Designing a nanobody against a GTP cyclohydrolase 1 type 2 homolog

The nanobody covers a surface made mostly of loops on a GTP cyclohydrolase 1 type 2 homolog from Bacillota, where aromatic rings and prolines lie among charged side chains.

Target sequence: MKLKNIIDYIEDWAPKSLIDTWDNTGFQIGSEKKDIKSILIALDLDEDILKKAIEDKFDLIITHHPIIFKPLKNIISTNPKEKLILDIIKNDIAVYNAHSNLDLAIGGVNDELAKLLNIKNTINLKEIFKREINGESISYGYGRIGEISETGLEEFIGVIKSSLNIENLILYGSIHKTIRKVAVCGGSGSDFIENAIEGKADLYITADIKYHEAQDAYERGLTLIDVGHFHSEKIILPVIKRYLEKEFKTLSIEVVMQQSLPKKIY

Starting nanobody: QLQLVESGGGLVQAGGSLRLSCTASGSSDRMGWFRQGPGKEREFVASIWVESGTTYYVDSVKGRFTISRDNAKNTLYLQMNSLKSEDTAVYYCAAAVYRDYRPREHWGKGTRVTVSS

Predicted starting complex, target first:
């Protein structure tokens, strides 16, 4: 199967027009003419992912996070990221990523996150733009806000942990709160705390929340949960696999749902 | 908080030139110009990466507009040549600080450019 056909099919779901102006994403290493038999899907392209791709002879790596996010001045083996790129090229492995376009896409990161947490009647947390499609105005944006069956926060934390398959999360607020309106944003969504407050969310779930961002939200009555960046976005990886398998029956596709983080809690 | 202050807008005849400036109060990874014409959505015009100097332009301005930066003055420029009536817009300076795979955006208040036929 030609790589171009795979990229075109992904971009039917998450078009280039959805890519954030400031983002650098898409096809980053390789040739669109390459024949693809096997695909490795991961959140990030790190040393362990590349090692697996080489050992198991994968033709294409698909990630959510771009390996080249800022322009490179050099490609030198003493820099860890640049060494990864050198090794990728040496092993004739193609690299594609779907980043902000997949965050905004219908059925993308934020829709999947809301679905896994049983959040209903969702709208975009932060609308970015609208498009006219077949006479219908379609809203695209970051995050989702909607309703759950009213419940206690402690009970809902159990739902979050089981649905995202996580052991730990950080709560900023009272565990005794009753919640019904819930906002979510995969990845670093602290920029949308204001949108969650304006939308009157009882709870906002995202990642990478800084101390003073949490303090401001708490003082304004919004409860925050930080589930971790990886866990808030890893949920899209099986969705990518299923989407590709629907069109490309002959591809061998593997998802990595566990990537090591150099993080310990003592 | 990063603050951006634009200047250099004005009235110019078609075929003319203008130079926009934007002074930043702090550092960023990428700066750019966006514009919003009457009744239109804001659109990308040009950007520059601060460290590498790599530039990007929307197709409609390639060959006519040049983005540049004076590192010593922390000032972004947009040299606009061969102006057309469709270039009439409010021009916004923008900057991004890249953190955790999400660009953090900062925007100026804009400067108006009017191109008369």
């Amino acid at each position: 199967m030609k790589l171009k056909n795979i990229i075109d099919y992904i971009e039917d779901w998450a078009p280039k027009s959805l890519i954030d102006t400031w983002d650098n994403t898409g096809f980053q290493i390789g040739s669109e003419k390459k024949d693809i038999k096997s695909i490795l899907i991961a959140l990030d392209l790190d040393e362990d992912i590349l090692k697996k791709a080489i050992e198991d002879k994968f033709d294409l790596i698909i990630t959510h996070h771009p390996i080249i996010f800022k322009p490179l001045k050099n490609i030198i083996s003493t820099n860890p990221k640049e060494k990864l790129i050198l090794d990728i090229i040496k092993n004739d492995i193609a690299v594609y990523n779907a980043h902000s376009n997949l965050d905004l896409a219908i059925g993308g990161v934020n829709d999947e996150l809301a679905k896994l947490l049983n959040i209903k009647n969702t709208i975009n947390l932060k609308e970015i733009f609208k498009r006219e499609i077949n006479g219908e105005s379609i809203s695209y944006g970051y995050g989702r806000i909607g309703e759950i069956s009213e419940t206690g926060l402690e009970e809902f934390i159990g739902v979050i942990k089981s649905s995202l398959n996580i052991e730990n999360l950080i709560l900023y607020g009272s565990i005794h709160k009753t919640i019904r309106k819930v906002a979510v944003c995969g990845g670093s969504g602290s920029d949308f705390i204001e949108n969650a407050i304006e939308g009157k969310a009882d709870l906002y779930i995202t990642a990478d929340i800084k101390y003073h961002e949490a303090q401001d939200a708490y003082e304004r009555g919004l409860t925050l949960i930080d589930v971790g960046h990886f866990h808030s976005e890893k949920i899209i990886l099986p969705v990518i696999k299923r989407y590709l398998e629907k069109e490309f029956k002959t591809l061998s596709i593997e998802v990595v749902m566990q990537q090591s983080l150099p993080k310990k809690i003592y | 908080q990063l603050q951006l202050v634009e200047s250099g807008g004005g009235l110019v005849q078609a075929g003319g030139s203008l130079r926009l400036s934007c002074t930043a109060s702090g550092s960023s990874d990428r700066m750019g110009w966006f514009r919003q014409g009457p009744g239109k959505e804001r659109e990308f015009v040009a950007s520059i990466w601060v460290e590498s100097g790599t530039t990007y332009y929307v197709d409609s301005v390639k060959g006519r507009f040049t983005i540049s930066r004076d590192n010593a003055k922390n000032t972004l420029y947009l040299q606009m040549n061969s102006l057309k009536s469709e270039d009439t817009a409010v021009y916004y300076c923008a900057a991004a600080v890249y953190r955790d795979y999400r660009p953090r955006e900062h925007w100026g208040k804009g400067t108006r450019v009017t191109v008369s036929s």

Numbering runs sequentially along each chain and follows no antibody scheme. At the start, the nanobody's third binding loop and nearby framework gather around target W22. The loop also reaches target H65, F69, S188 and D191, while nanobody W49 rests on target K70 and P71. All structures and binding outcomes here come from computation, not from experiment. Each candidate swaps nanobody residues in the best design so far.

What does G32->I do?

Prediction: Binding is predicted to be weaker, so the starting design stays. Glycine only grazes target W22, whereas isoleucine presses against it. Nanobody R30 loses its own packing on that ring, although new contacts form elsewhere. The added bulk may disturb how its neighbours fit around the tryptophan.

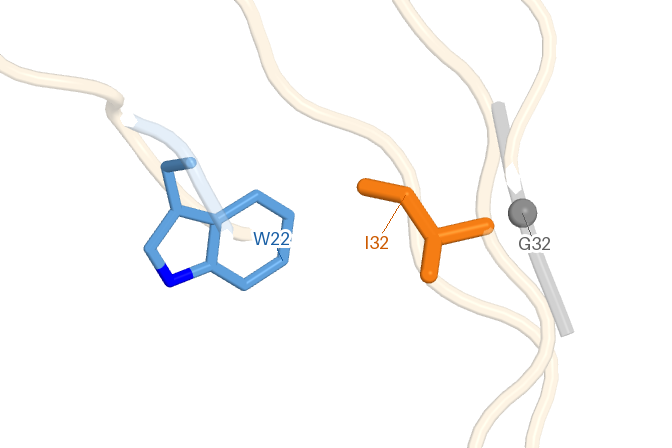
G32->I beside target W22, with the old side chain gray, the new one orange and target residues blue. Each close-up shows one of several predicted models, with close polar atoms joined by dashes; some don't hold up in repeat predictions, and the text doesn't count them.

How does W49->F + R104->H fare?

Prediction: This candidate is predicted to bind more tightly, and both swaps are carried forward. Phenylalanine covers target K70 and P71 as tryptophan does. Histidine stays against target D191, with a hydrogen bond replacing arginine's salt bridge. Such similar contacts do not explain the gain, and neither swap can be credited alone.

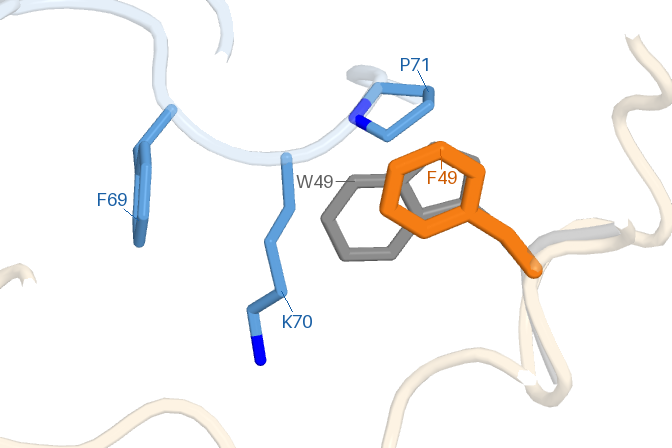
W49->F with target F69, K70 and P71.

What happens with Y98->D?

Prediction: The swap is predicted to impair binding severely and is dropped. Aspartate still lies against target F69 and K70, but loses tyrosine's packing on target W22 and the hydrogen bond to its backbone. A salt bridge from nanobody E41 to target R131 also goes. The short, charged side chain probably cannot span the two target loops as tyrosine does.

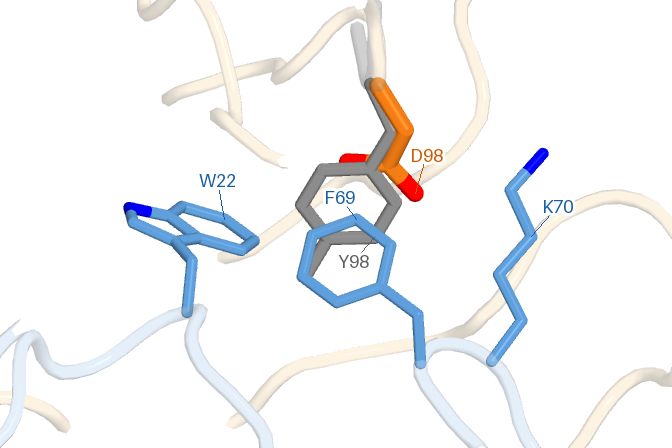
Y98->D with target W22, F69 and K70.

What is the effect of F49->Y + A96->R + H104->R?

Prediction: Predicted binding is greatly reduced, and the set is discarded. The original residues meet target K70 and P71, W22, and D191, respectively. The candidate cannot be placed reliably on the target, so its contacts are unknown. A long, charged arginine might crowd target W22, but that swap is not tested alone.

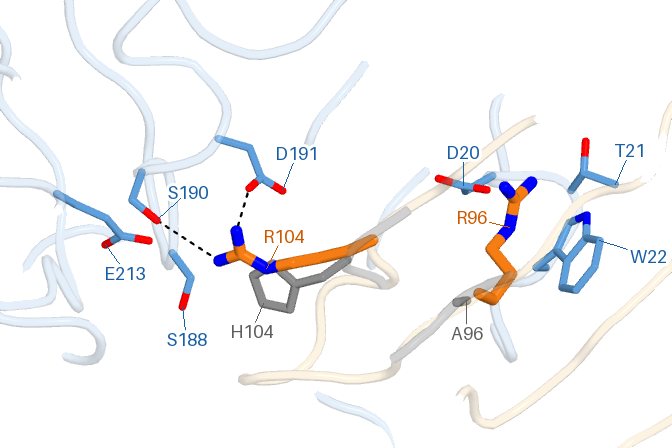
H104->R and A96->R near target D20, W22, D191 and E213.

What about R102->W + E105->D?

Prediction: The pair is predicted to be highly damaging and is not kept. Beforehand, nanobody R102 hydrogen-bonds to the backbone of target G186 and S188, and nanobody E105 to target W22. No dependable arrangement emerges afterwards. Tryptophan offers fewer hydrogen-bond donors than arginine, and aspartate has less reach than glutamate, so either swap could cost a polar link.

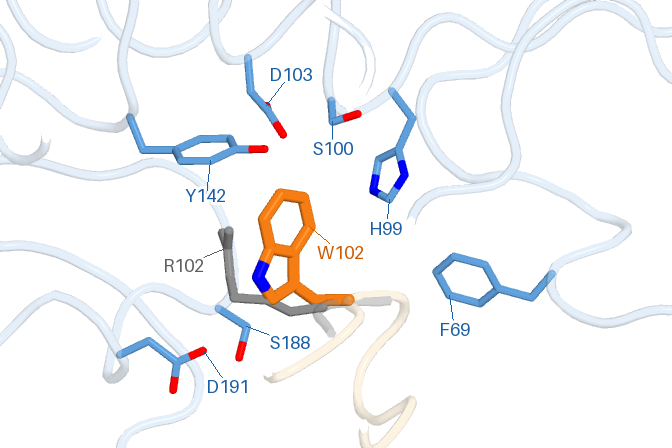
R102->W among target H99, D103, Y142, S188 and D191.

Where does G32->N + R102->S + E105->Y lead?

Prediction: This candidate is predicted to bind far more weakly and is set aside. It enlarges two residues beside target W22 and shortens the arginine that reaches target G186 and S188. Crowding and lost hydrogen bonds are both plausible, but the modelled complex is too uncertain to show either.

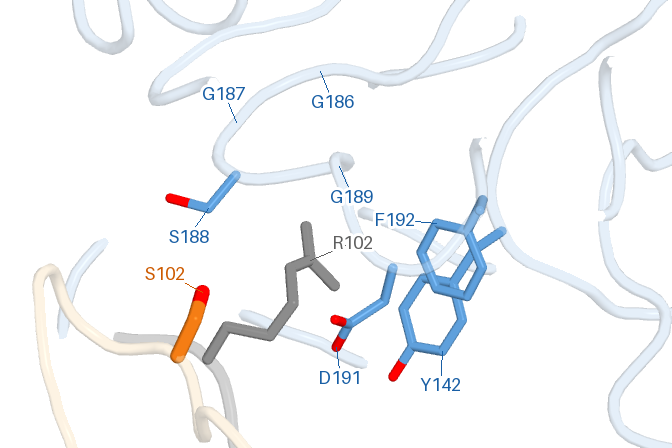
R102->S near target Y142, G186, S188, D191 and F192.

How does the nanobody respond to Y98->M + Y101->I?

Prediction: Predicted binding is sharply reduced, so both tyrosines stay. Nanobody Y98 spans target W22, F69 and K70, while nanobody Y101 nestles among target H65, P66, F69 and H99. The replacements cannot be located with confidence. Both are hydrophobic, which suggests that greasy side chains alone cannot stand in for this pair of flat, hydroxyl-bearing rings.

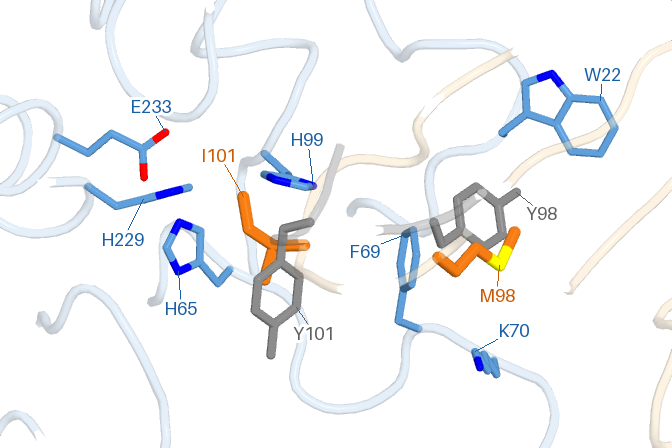
Y101->I and Y98->M with target W22, H65, F69, K70 and H99.

What comes of A95->Y + R102->N?

Prediction: These swaps are predicted to impair binding greatly and are left behind. Nanobody position 95 only skims target W22 with either side chain. Asparagine at 102 merely brushes target H99, S188 and H229, losing arginine's hydrogen bonds to the backbone of target G186 and S188. That loss is a likely contributor, though the tyrosine could also disturb the nanobody's loop.

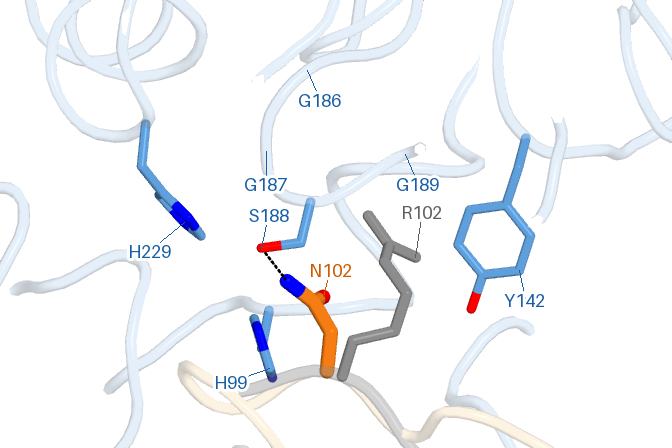
R102->N with target H99, G186, S188 and H229.

What does Y101->A do?

Prediction: The candidate is predicted to bind more weakly, and tyrosine is retained. Alanine keeps contact with target H65, and its backbone still hydrogen-bonds to target H99, but packing against target P66, F69 and H99 disappears. Nanobody D100 now leans on target D208. A methyl group probably leaves much of the ring's space unfilled.

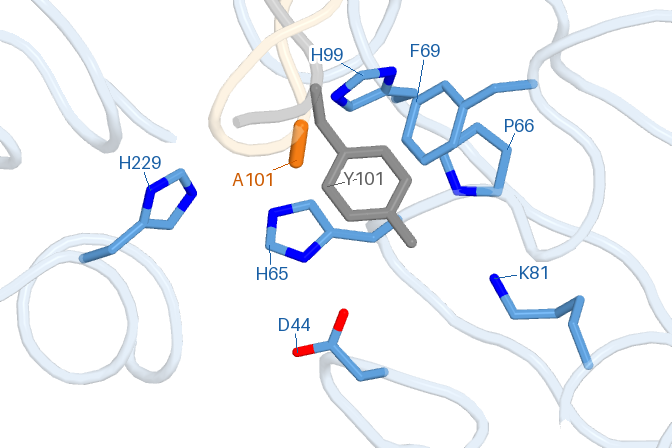
Y101->A among target H65, P66, F69 and H99.

What does Y101->W do?

Prediction: The swap is predicted to be tolerated, with binding about unchanged, so tyrosine stays. Tryptophan keeps the packing on target H65, P66 and F69 and the backbone hydrogen bond to target H99, while its ring meets target H229 instead of H99. Set beside the alanine result, this suggests that a large aromatic face matters more here than tyrosine's hydroxyl.

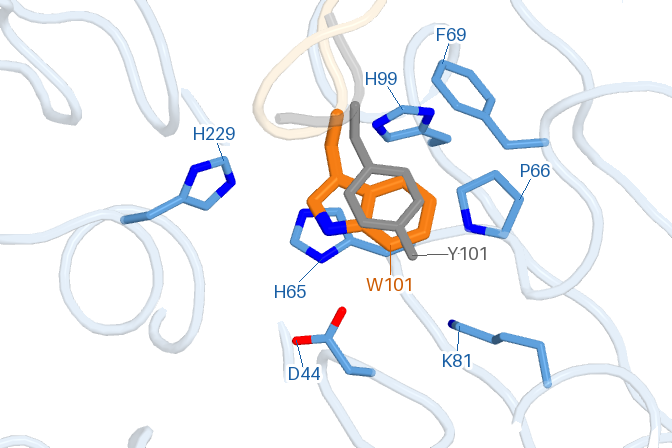
Y101->W among target H65, P66, F69, H99 and H229.

How does F49->I + A95->V fare?

Prediction: The combination is predicted to be very damaging and is dropped. Isoleucine holds target P71 but loses target K70, while valine, like alanine, hardly reaches target W22. Nanobody R30, E41 and T54 also lose links to target W22, R131 and P71, respectively, although nanobody E51 gains one to target K73. An aromatic ring may cover lysine's hydrocarbon stem and the adjoining proline better, but valine's share is unknown.

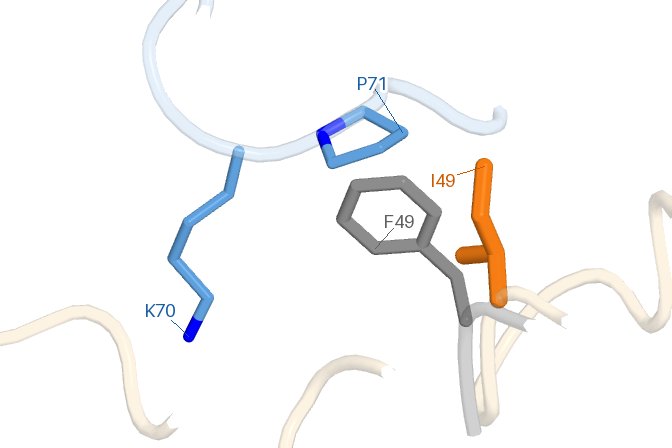
F49->I beside target K70 and P71.

What happens with D100->G?

Prediction: The swap is predicted to improve binding and joins the best design so far. Aspartate holds its negative charge close to target D208, whereas glycine has no side chain and only brushes target F69. Relief of that repulsion is the likely benefit, perhaps helped by a more flexible backbone. The gain comes despite losing nanobody E41's salt bridge to target R131 and nanobody Y101's backbone hydrogen bond to target H99.

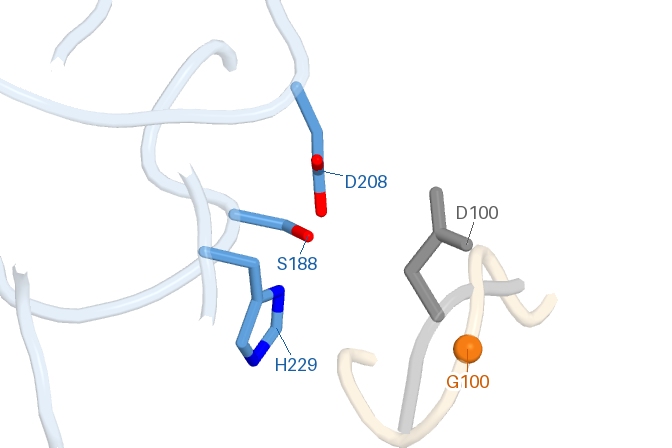
D100->G near target S188, D208 and H229.

What is the effect of S52->Y + A96->Y + Y101->H?

Prediction: Predicted binding is much reduced, and none of these swaps is kept. Beforehand, nanobody S52 skims target P71 and K73, nanobody A96 sits against target W22, and nanobody Y101 fills the space by target H65 and F69. No trustworthy complex is obtained afterwards. Too much bulk at 52 or 96, or a smaller, more polar ring at 101, could contribute.

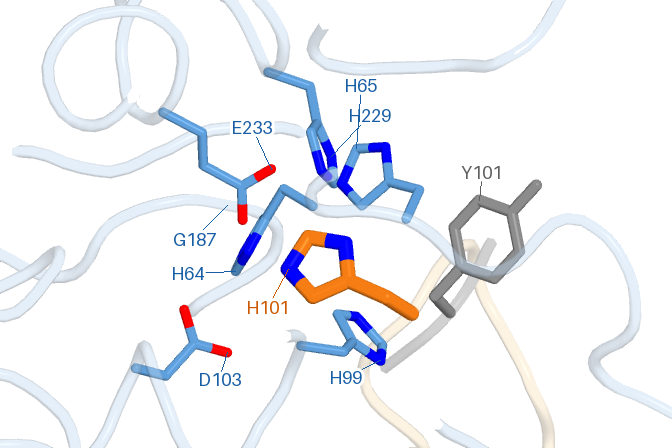
Y101->H, laid onto the earlier design's pose, with target H64, H65, H99 and H229.

What about P103->W + H104->S?

Prediction: This candidate is predicted to bind far more weakly and is not adopted. Tryptophan extends proline's contact with target W22 to target D23 and F69, and hydrogen-bonds to the backbone of target W22, a link that nanobody Y98 loses. Serine keeps a hydrogen bond to target D191 but not histidine's packing. Nanobody F44 and R102 lose packing on target T21 and S188, respectively, though the arginine gains a salt bridge to target D191. These mixed changes do not readily explain so large a drop.

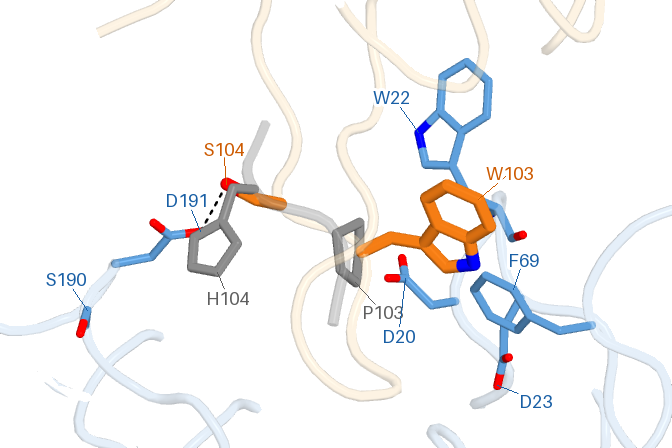
P103->W and H104->S with target D20, W22, D23, F69 and D191.

What about A96->V + P103->W + H104->S?

Prediction: The trio is predicted to be advantageous, and all three swaps are kept. Valine rests on target W22 as alanine does, and tryptophan spreads beyond proline's footprint to cover target D20, W22, D23 and F69. Serine all but lets go of target D191. Nanobody Y101 regains its backbone hydrogen bond to target H99, while nanobody R99 and E105 lose polar links to target E213 and W22.

Only A96->V separates this candidate from the previous one, so valine makes the difference in this setting. Its modest extra bulk may help seat target W22 against the new tryptophan. Whether it helps without the other two swaps is untested.

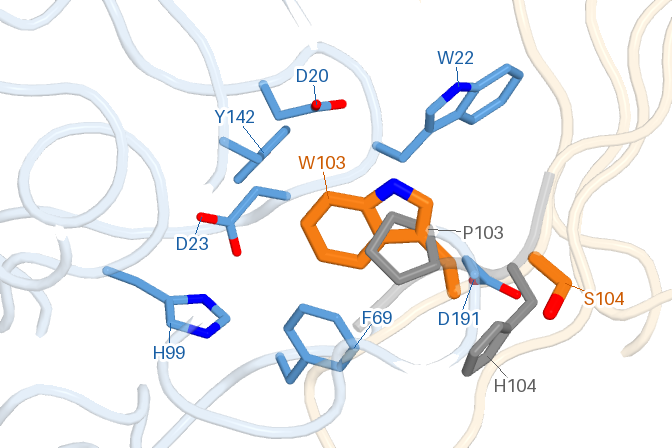
P103->W and H104->S with target D20, W22, D23, F69, H99 and D191.

The best design overall carries W49->F + A96->V + D100->G + P103->W + R104->S. It is predicted to bind far more tightly than the starting nanobody, and its interface is modelled with confidence.

Final nanobody: QLQLVESGGGLVQAGGSLRLSCTASGSSDRMGWFRQGPGKEREFVASIFVESGTTYYVDSVKGRFTISRDNAKNTLYLQMNSLKSEDTAVYYCAAVVYRGYRWSEHWGKGTRVTVSS

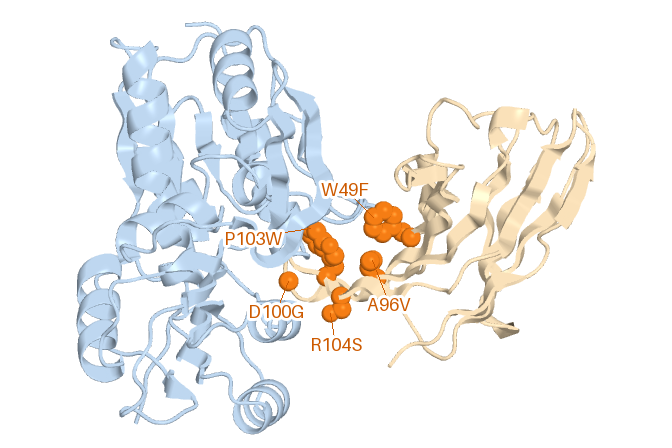
The whole final complex, with the target pale blue, the nanobody pale orange and side chains that differ from the start as orange spheres.

What does this target want from a binder?

The predictions favor a close, largely hydrophobic fit around target W22, supplied by nanobody R30, F34, A94, V96, W103 and E105. Tryptophan at 103 with serine at 104 is favored only alongside valine at 96, so swaps around one target residue are best judged together.

They also favor aromatic side chains at three other nanobody positions: phenylalanine at 49 over target K70 and P71, tyrosine at 98 linking the backbone of target W22 to target F69 and K70, and tyrosine or tryptophan at 101 against target H65, P66 and F69. Glycine suits nanobody position 100, and arginine is worth keeping at 102 beside target S188, although it is only ever replaced alongside other swaps.

The predictions argue against a negative charge near target D208, shrinking the rings at nanobody positions 98 and 101, and adding bulk at 32. Less certainly, they also disfavor very large side chains at nanobody position 96.